User: The target is a DUF2442 domain-containing protein from Bifidobacterium: MPDISLNCTRLDSNVIEIEFDDGLLHYRLNLSSNAAHTLLTLIDSVLKEPSANKLERIEDLRFDVWDDGGNRYGIRVSNHGASITGRVSAIELDTFADKLEQFEFGVQTGVGLSKPEE

The starting design is this 64-residue minibinder: HIDLDPLFPYVERELAKRGNSVDPYAYPWRIEVRREDGLTVVTFRDPDGRTTVIVRVNFPARAQ

Structure prediction before any mutation:
Amino acid sequence: MPDISLNCTRLDSNVIEIEFDDGLLHYRLNLSSNAAHTLLTLIDSVLKEPSANKLERIEDLRFDVWDDGGNRYGIRVSNHGASITGRVSAIELDTFADKLEQFEFGVQTGVGLSKPEE
Amino acid sequence: HIDLDPLFPYVERELAKRGNSVDPYAYPWRIEVRREDGLTVVTFRDPDGRTTVIVRVNFPARAQ
Repeated sequence: MPDISLNCTRLDSNVIEIEFDDGLLHYRLNLSSNAAHTLLTLIDSVLKEPSANKLERIEDLRFDVWDDGGNRYGIRVSNHGASITGRVSAIELDTFADKLEQFEFGVQTGVGLSKPEE
Repeated sequence: HIDLDPLFPYVERELAKRGNSVDPYAYPWRIEVRREDGLTVVTFRDPDGRTTVIVRVNFPARAQ
């Protein structure tokens, strides 16, 4: 199972692009804001619970996230035509979750004026 | 009109070494192939634009 990098970018007010890259394969997918929230909740629950292994169906995709030991987490994303599996550090997964949360918060306001620390 | 059939089994084998999969026939992917820096880059696009899978392989091409 290769180490992967995770990233997300907001494409517009209702679409978040998620990317997985292991150097050989680049998997890119778009999620609705509701789907991204479900993914965030899944990741947060796995980060909180020792030895967690959780699975969710999000739209037409399946996301599996688990504690792989050694401060590493496994992620699998699959649909009927493709499946990708990889491993990330706890820090990288937590950073990815923070990005998802920020996009969700900004989408809620719609203008990017939400500044939690004014 | 390049015949892509010899390429797809190679791509599937390389992905399977890492526990990954892309089935070029089980889904109506839009498939693009190009050469880049000595590698073969295969892009599988969902017709709806939702999912894109890009694979970079050292496909053992002949001297052509």

How does it sit?

Expert: The binder pairs its backbone with two stretches of the target. Its fourth strand, with the preceding Arg50, runs along target Leu24 to Asn30, while its Ser21 and Asp23 hydrogen-bond to target Ser83 and Gly81. Binder Arg18 forms a salt bridge with target Asp22, and binder Arg50 does so with target Glu59 and Asp60.

All structures and binding effects here are computed from modelled interfaces, not measured.

User: What does the first trial, I54H, do?

Expert: It is expected to hurt badly. Binder Ile54 rests against target His26 and shares backbone hydrogen bonds with it, but the variant has no reliable pose. A polar ring may suit this strand less than a branched, hydrophobic side chain.

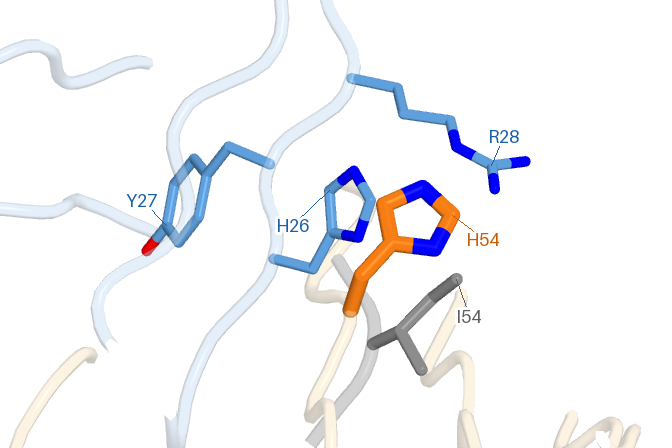
I54H beside target His26, Tyr27 and Arg28, with the old side chain gray, the new one orange and target residues blue. Throughout, dashed lines are the polar contacts of just the one model drawn; the text goes by what most predictions agree on, which may be fewer bonds.

User: And Y27L?

Expert: The calculation strongly disfavors it. The binder's Tyr27 lies against target His80 and Gly81, and with leucine the complex cannot be placed confidently. A flat ring probably covers the exposed backbone at glycine better.

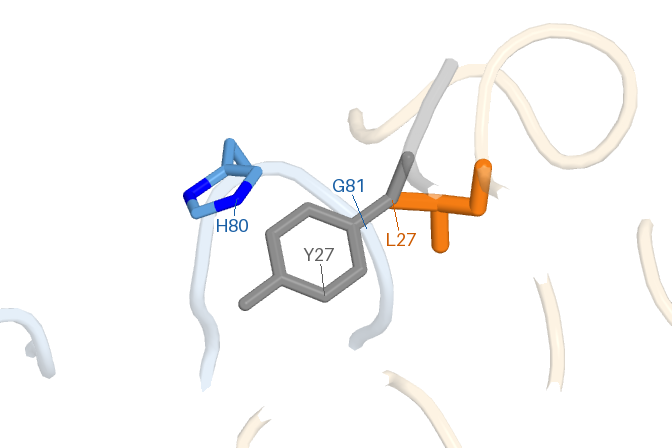
Y27L laid onto the earlier pose, near target His80 and Gly81.

User: What about T51S?

Expert: This is expected to help, and it becomes the parent sequence. Binder Thr51 packs on target Tyr27, whereas serine only grazes target Tyr27, Arg28, Leu29 and Asn79. Elsewhere, binder Trp29 gains a hydrogen bond to the backbone of target Gly81, and binder Val53 and Arg56 reach target Ile84 and Leu24, respectively, though binder Arg18 leaves Leu24. Losing a methyl group may let this version of the interface settle differently.

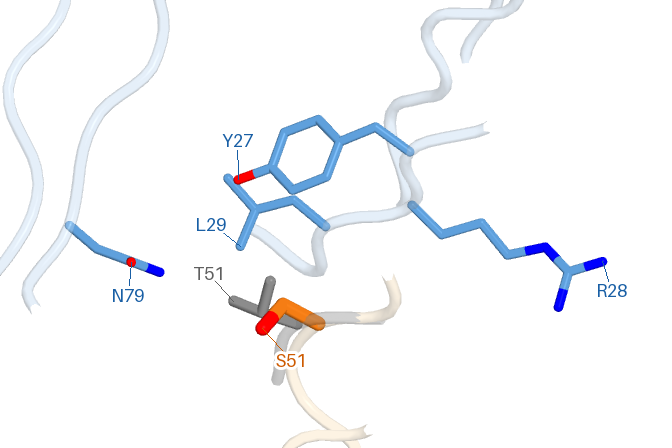
T51S with target Tyr27, Arg28, Leu29 and Asn79.

User: How does R50N fare?

Expert: It is expected to be a much weaker binder. In the parent sequence, Arg50 lies along target Leu29 and Leu61, hydrogen-bonds to the backbone of target Asn30, and pairs with the acidic Glu59 and Asp60. Asparagine has neither that reach nor the charge, which plausibly explains why no dependable pose emerges.

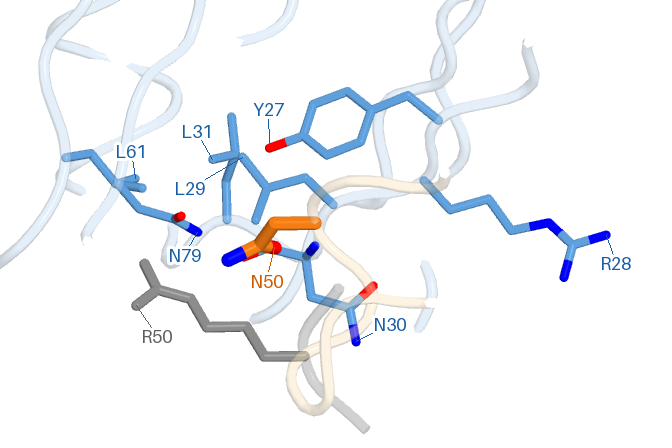
R50N laid onto the earlier pose, near target Leu29, Asn30 and Leu61.

User: What happens with D23N, S51T and V53P together?

Expert: The trio is heavily disfavored by the calculation, and its placement is uncertain. Before the change, binder Asp23 pairs with the backbone of target Gly81, Ser51 makes only glancing contact, and Val53 packs on target Tyr27 and Ile84. Proline lacks an amide hydrogen and tends to disrupt strands, so it is a natural suspect, but this trial does not isolate it.

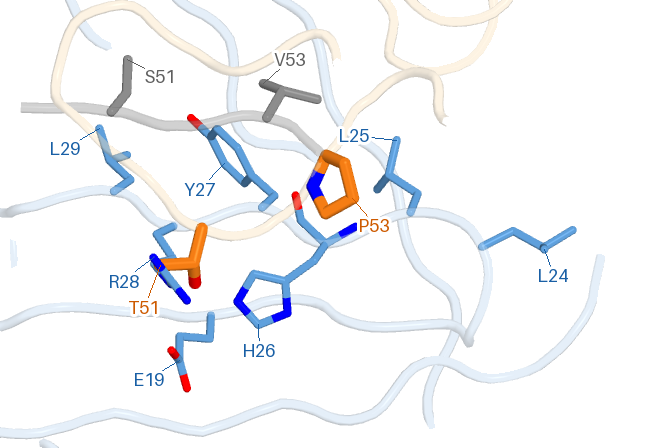
V53P and S51T laid onto the earlier pose, along target Leu24 to Leu29.

User: And V55I with R56F?

Expert: They are expected to hurt greatly. Binder Val55 brushes target Leu24 and Leu25, while Arg56 packs on Leu24 and bonds to its backbone. The variant yields no trustworthy pose, so whether added bulk or lost charge matters is unresolved.

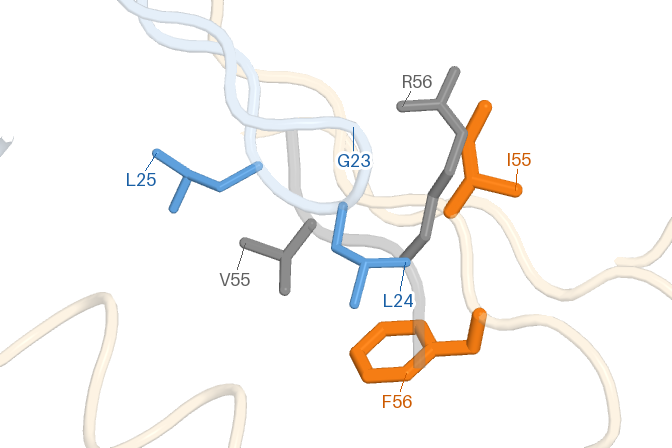
V55I and R56F laid onto the earlier pose, by target Gly23, Leu24 and Leu25.

User: What about R18Q with R50K?

Expert: A far weaker binder is expected, with no settled pose. Both salt-bridging arginines change: glutamine cannot offer a positive charge to target Asp22, and lysine keeps its charge but lacks arginine's broad hydrogen-bonding tip for the site at target Glu59 and Asp60. Either could be responsible.

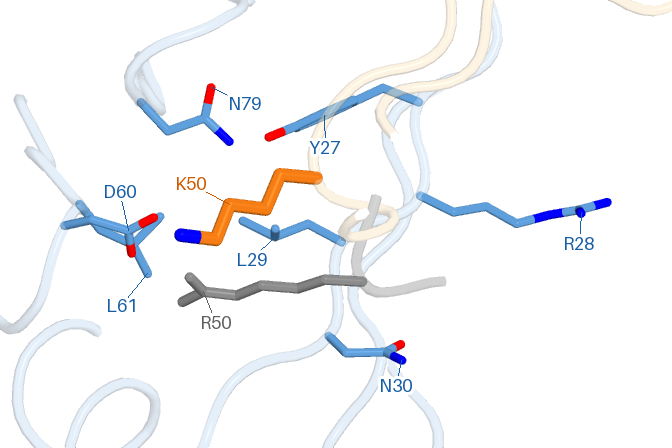
R50K laid onto the earlier pose, near target Asn30, Asp60 and Leu61.

User: How about T52V and R56M?

Expert: The calculation disfavors this pair sharply. Binder Thr52 and Arg56 make backbone hydrogen bonds with target Arg28 and Leu24, respectively. The new residues could in principle keep those bonds, yet the model finds no convincing arrangement, so the contacts do not explain the loss.

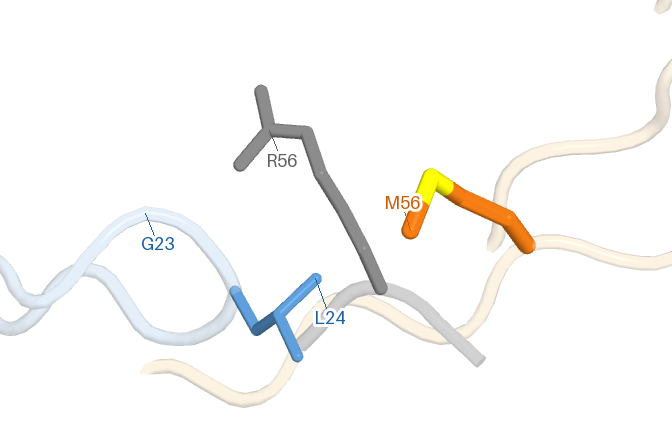
R56M laid onto the earlier pose, beside target Gly23 and Leu24.

User: What do R18M and A26S do?

Expert: Together they are expected to hurt severely. Binder Arg18 packs on target Pro2 and forms a salt bridge with Asp22, whereas methionine merely skims target Met1 and Thr85. Binder position 26 also loses its faint touch on target His80. The missing charge pair seems the likelier cause, though the mutations are not separated.

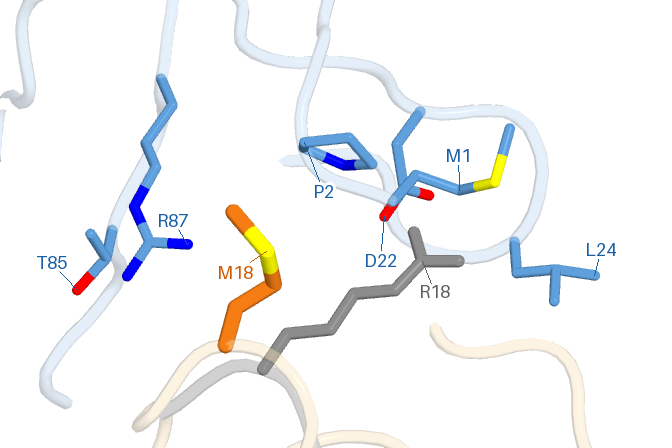
R18M with target Met1, Pro2, Asp22 and Thr85.

User: And E12R with N20H?

Expert: The calculation favors them, and both enter the parent sequence. Binder Asn20 packs on target Ile84 and hydrogen-bonds to the backbone of Thr85. Histidine keeps these contacts, adds a hydrogen bond to target Asp22, and packs on Leu25 and Thr85. Binder Arg18 also tightens against target Asp22 and Leu24, amid other small shifts in packing.

A ring with polar nitrogens seems suited to this partly hydrophobic, partly acidic spot. Binder position 12 has no lasting target contact either way, but its charge reversal could contribute.

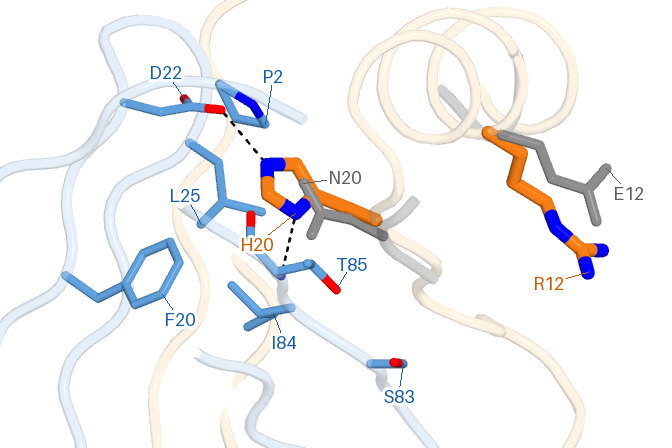
N20H and E12R, with target Asp22, Leu25, Ile84 and Thr85.

User: What about L15E, Y27F and R50K?

Expert: This combination is expected to bind much more weakly, and the model cannot position it reliably. It puts a charge where binder Leu15 meets hydrophobic target Leu25, removes the hydroxyl from the ring over target His80 and Gly81, and shortens the side chain facing target Glu59 and Asp60. The blame cannot be divided among them.

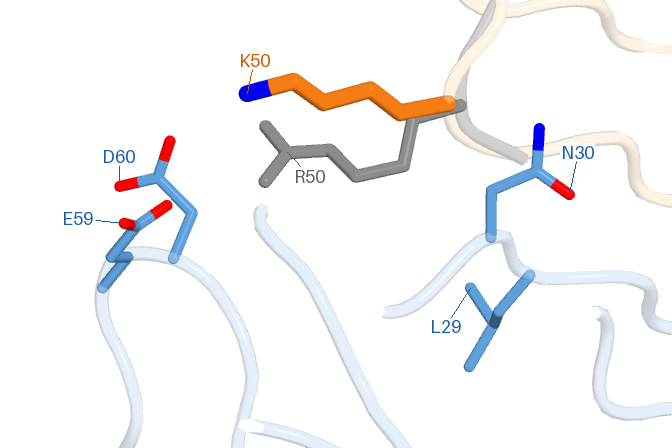
R50K with target Leu29, Asn30, Glu59 and Asp60.

User: How does G19N compare?

Expert: It is expected to make little difference, so the parent sequence keeps glycine. Either residue hydrogen-bonds to target Thr85 through its backbone, which may be why the side chain matters little.

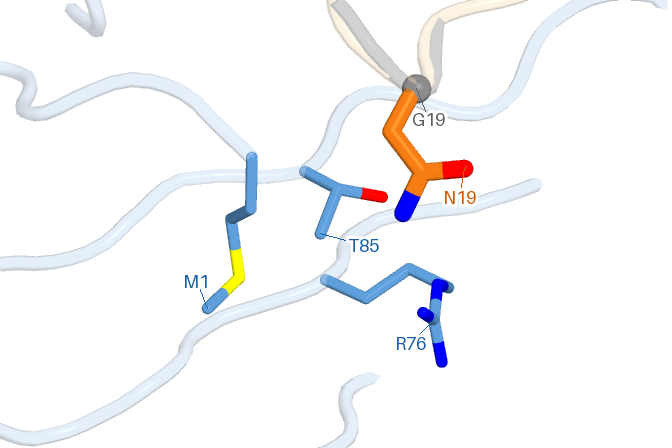
G19N near target Met1, Arg76 and Thr85.

User: And L4R with D5E?

Expert: The calculation is essentially indifferent, and neither is carried forward. Both lie in the binder's first helix, without steady target contact before or after.

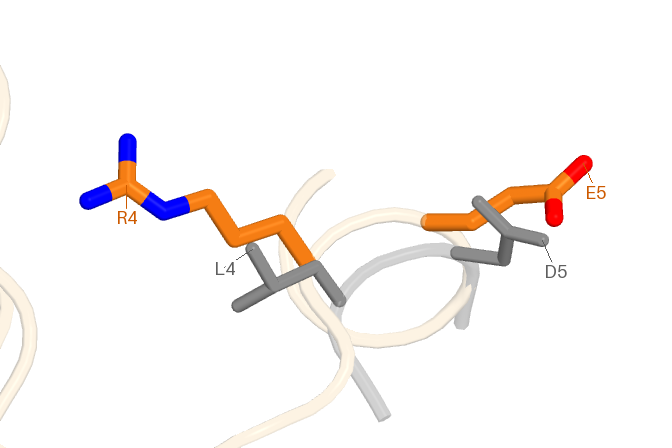
L4R and D5E, with no target residue close enough to draw.

User: What does S51T do alone?

Expert: It is expected to be about neutral, and serine stays. Both residues now pack on target Tyr27. With threonine, binder Gly19 and Trp29 lose hydrogen bonds while His20 picks up target Pro2. Serine's earlier advantage thus seems to depend on the surrounding sequence.

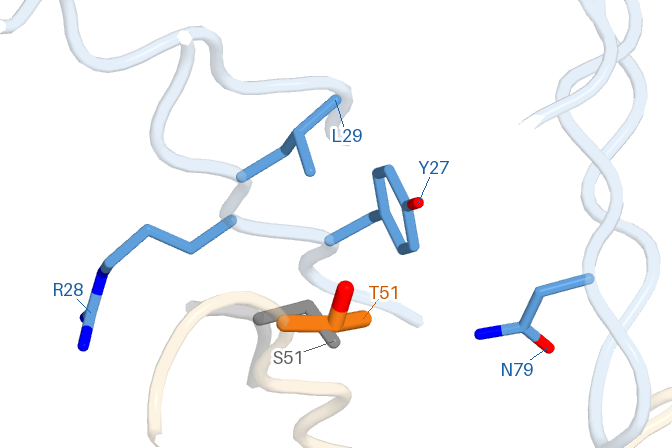
S51T with target Tyr27, Arg28, Leu29 and Asn79.

User: What about D5E, P6A and V53A?

Expert: A stronger binder is expected, and all three join the parent sequence. Binder positions 5 and 6 stay clear of the target. Val53 packs on target Leu25 and Tyr27, while alanine retains only Tyr27. Binder Arg50 gains packing on target Leu61 and a hydrogen bond to Asn30's backbone, although binder Trp29 leaves target Ala82 and binder Arg45 nears the like-charged target Arg28.

A smaller residue at 53 might let the strand seat better, or replacing proline might steady the helix. Neither idea is tested alone.

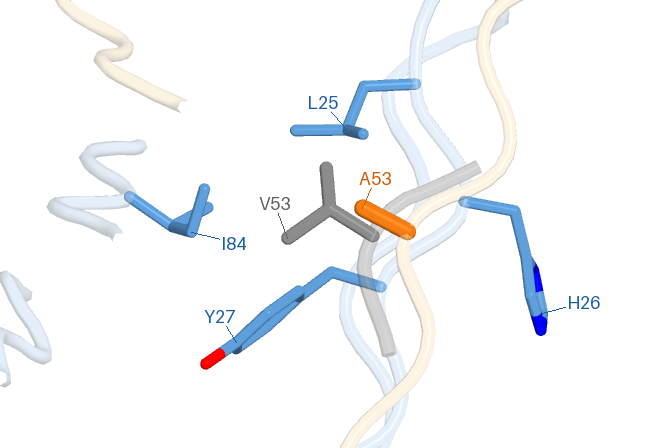
V53A among target Leu25, His26, Tyr27 and Ile84.

User: And S51W with V57W?

Expert: They are expected to hurt, and are not kept. Binder Ser51 packs on target Tyr27 and Leu29, and tryptophan extends to Asp60, Leu61 and Asn79. Binder position 57 goes from grazing target Leu24 to packing on it. However, binder Arg50 loses its salt bridge with target Glu59 and a hydrogen bond to Asn30, and binder Gly19 loses its bond to target Thr85. The added bulk may displace polar contacts worth more than the new packing.

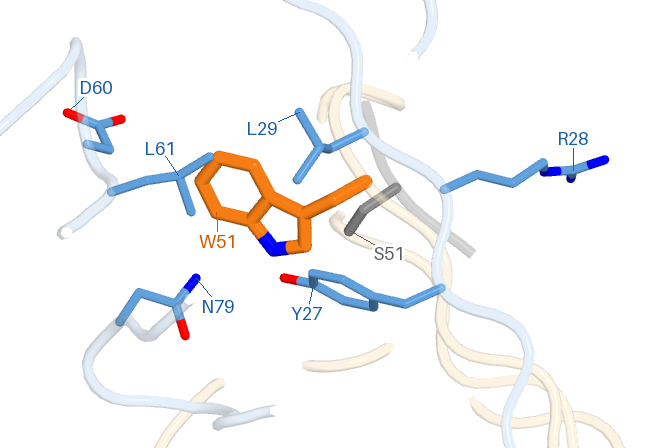
S51W with target Tyr27, Leu29, Asp60, Leu61 and Asn79.

User: Which design comes out best overall?

Expert: The one carrying D5E, P6A, E12R, N20H, T51S and V53A, which has a confidently modelled interface and is predicted to bind far better than the start.

Its sequence is: HIDLEALFPYVRRELAKRGHSVDPYAYPWRIEVRREDGLTVVTFRDPDGRSTAIVRVNFPARAQ

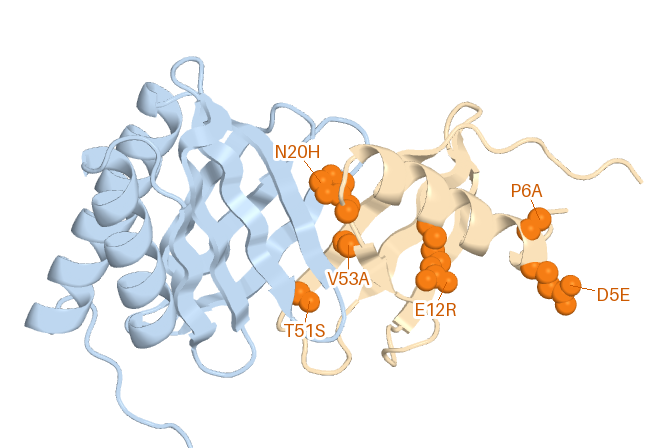
The final complex, with the target pale blue, the binder pale orange and side chains that differ from the start as orange spheres.

User: What does this target want from a binder?

Expert: The predictions favor backbone pairing on both sides: binder residues 50 to 56 along target Leu24 to Asn30, and binder Ser21 and Asp23 against target Ser83 and Gly81. They favor arginines at binder positions 18 and 50, facing target Asp22 and the Glu59 and Asp60 pair, respectively.

The best design also has hydrophobic side chains at 15 and 54, tyrosine at 27 over target His80 and Gly81, a polar ring at 20 between target Asp22 and Ile84, and small residues at 51 and 53 against target Tyr27. Binder positions 4, 5 and 19 appear tolerant.

Single mutations argue against histidine at 54, leucine at 27 and asparagine at 50. Combined mutations suggest, less certainly, avoiding the loss of Arg18 or Arg56, lysine at 50, a charge at 15, and proline or tryptophan in the pairing strand.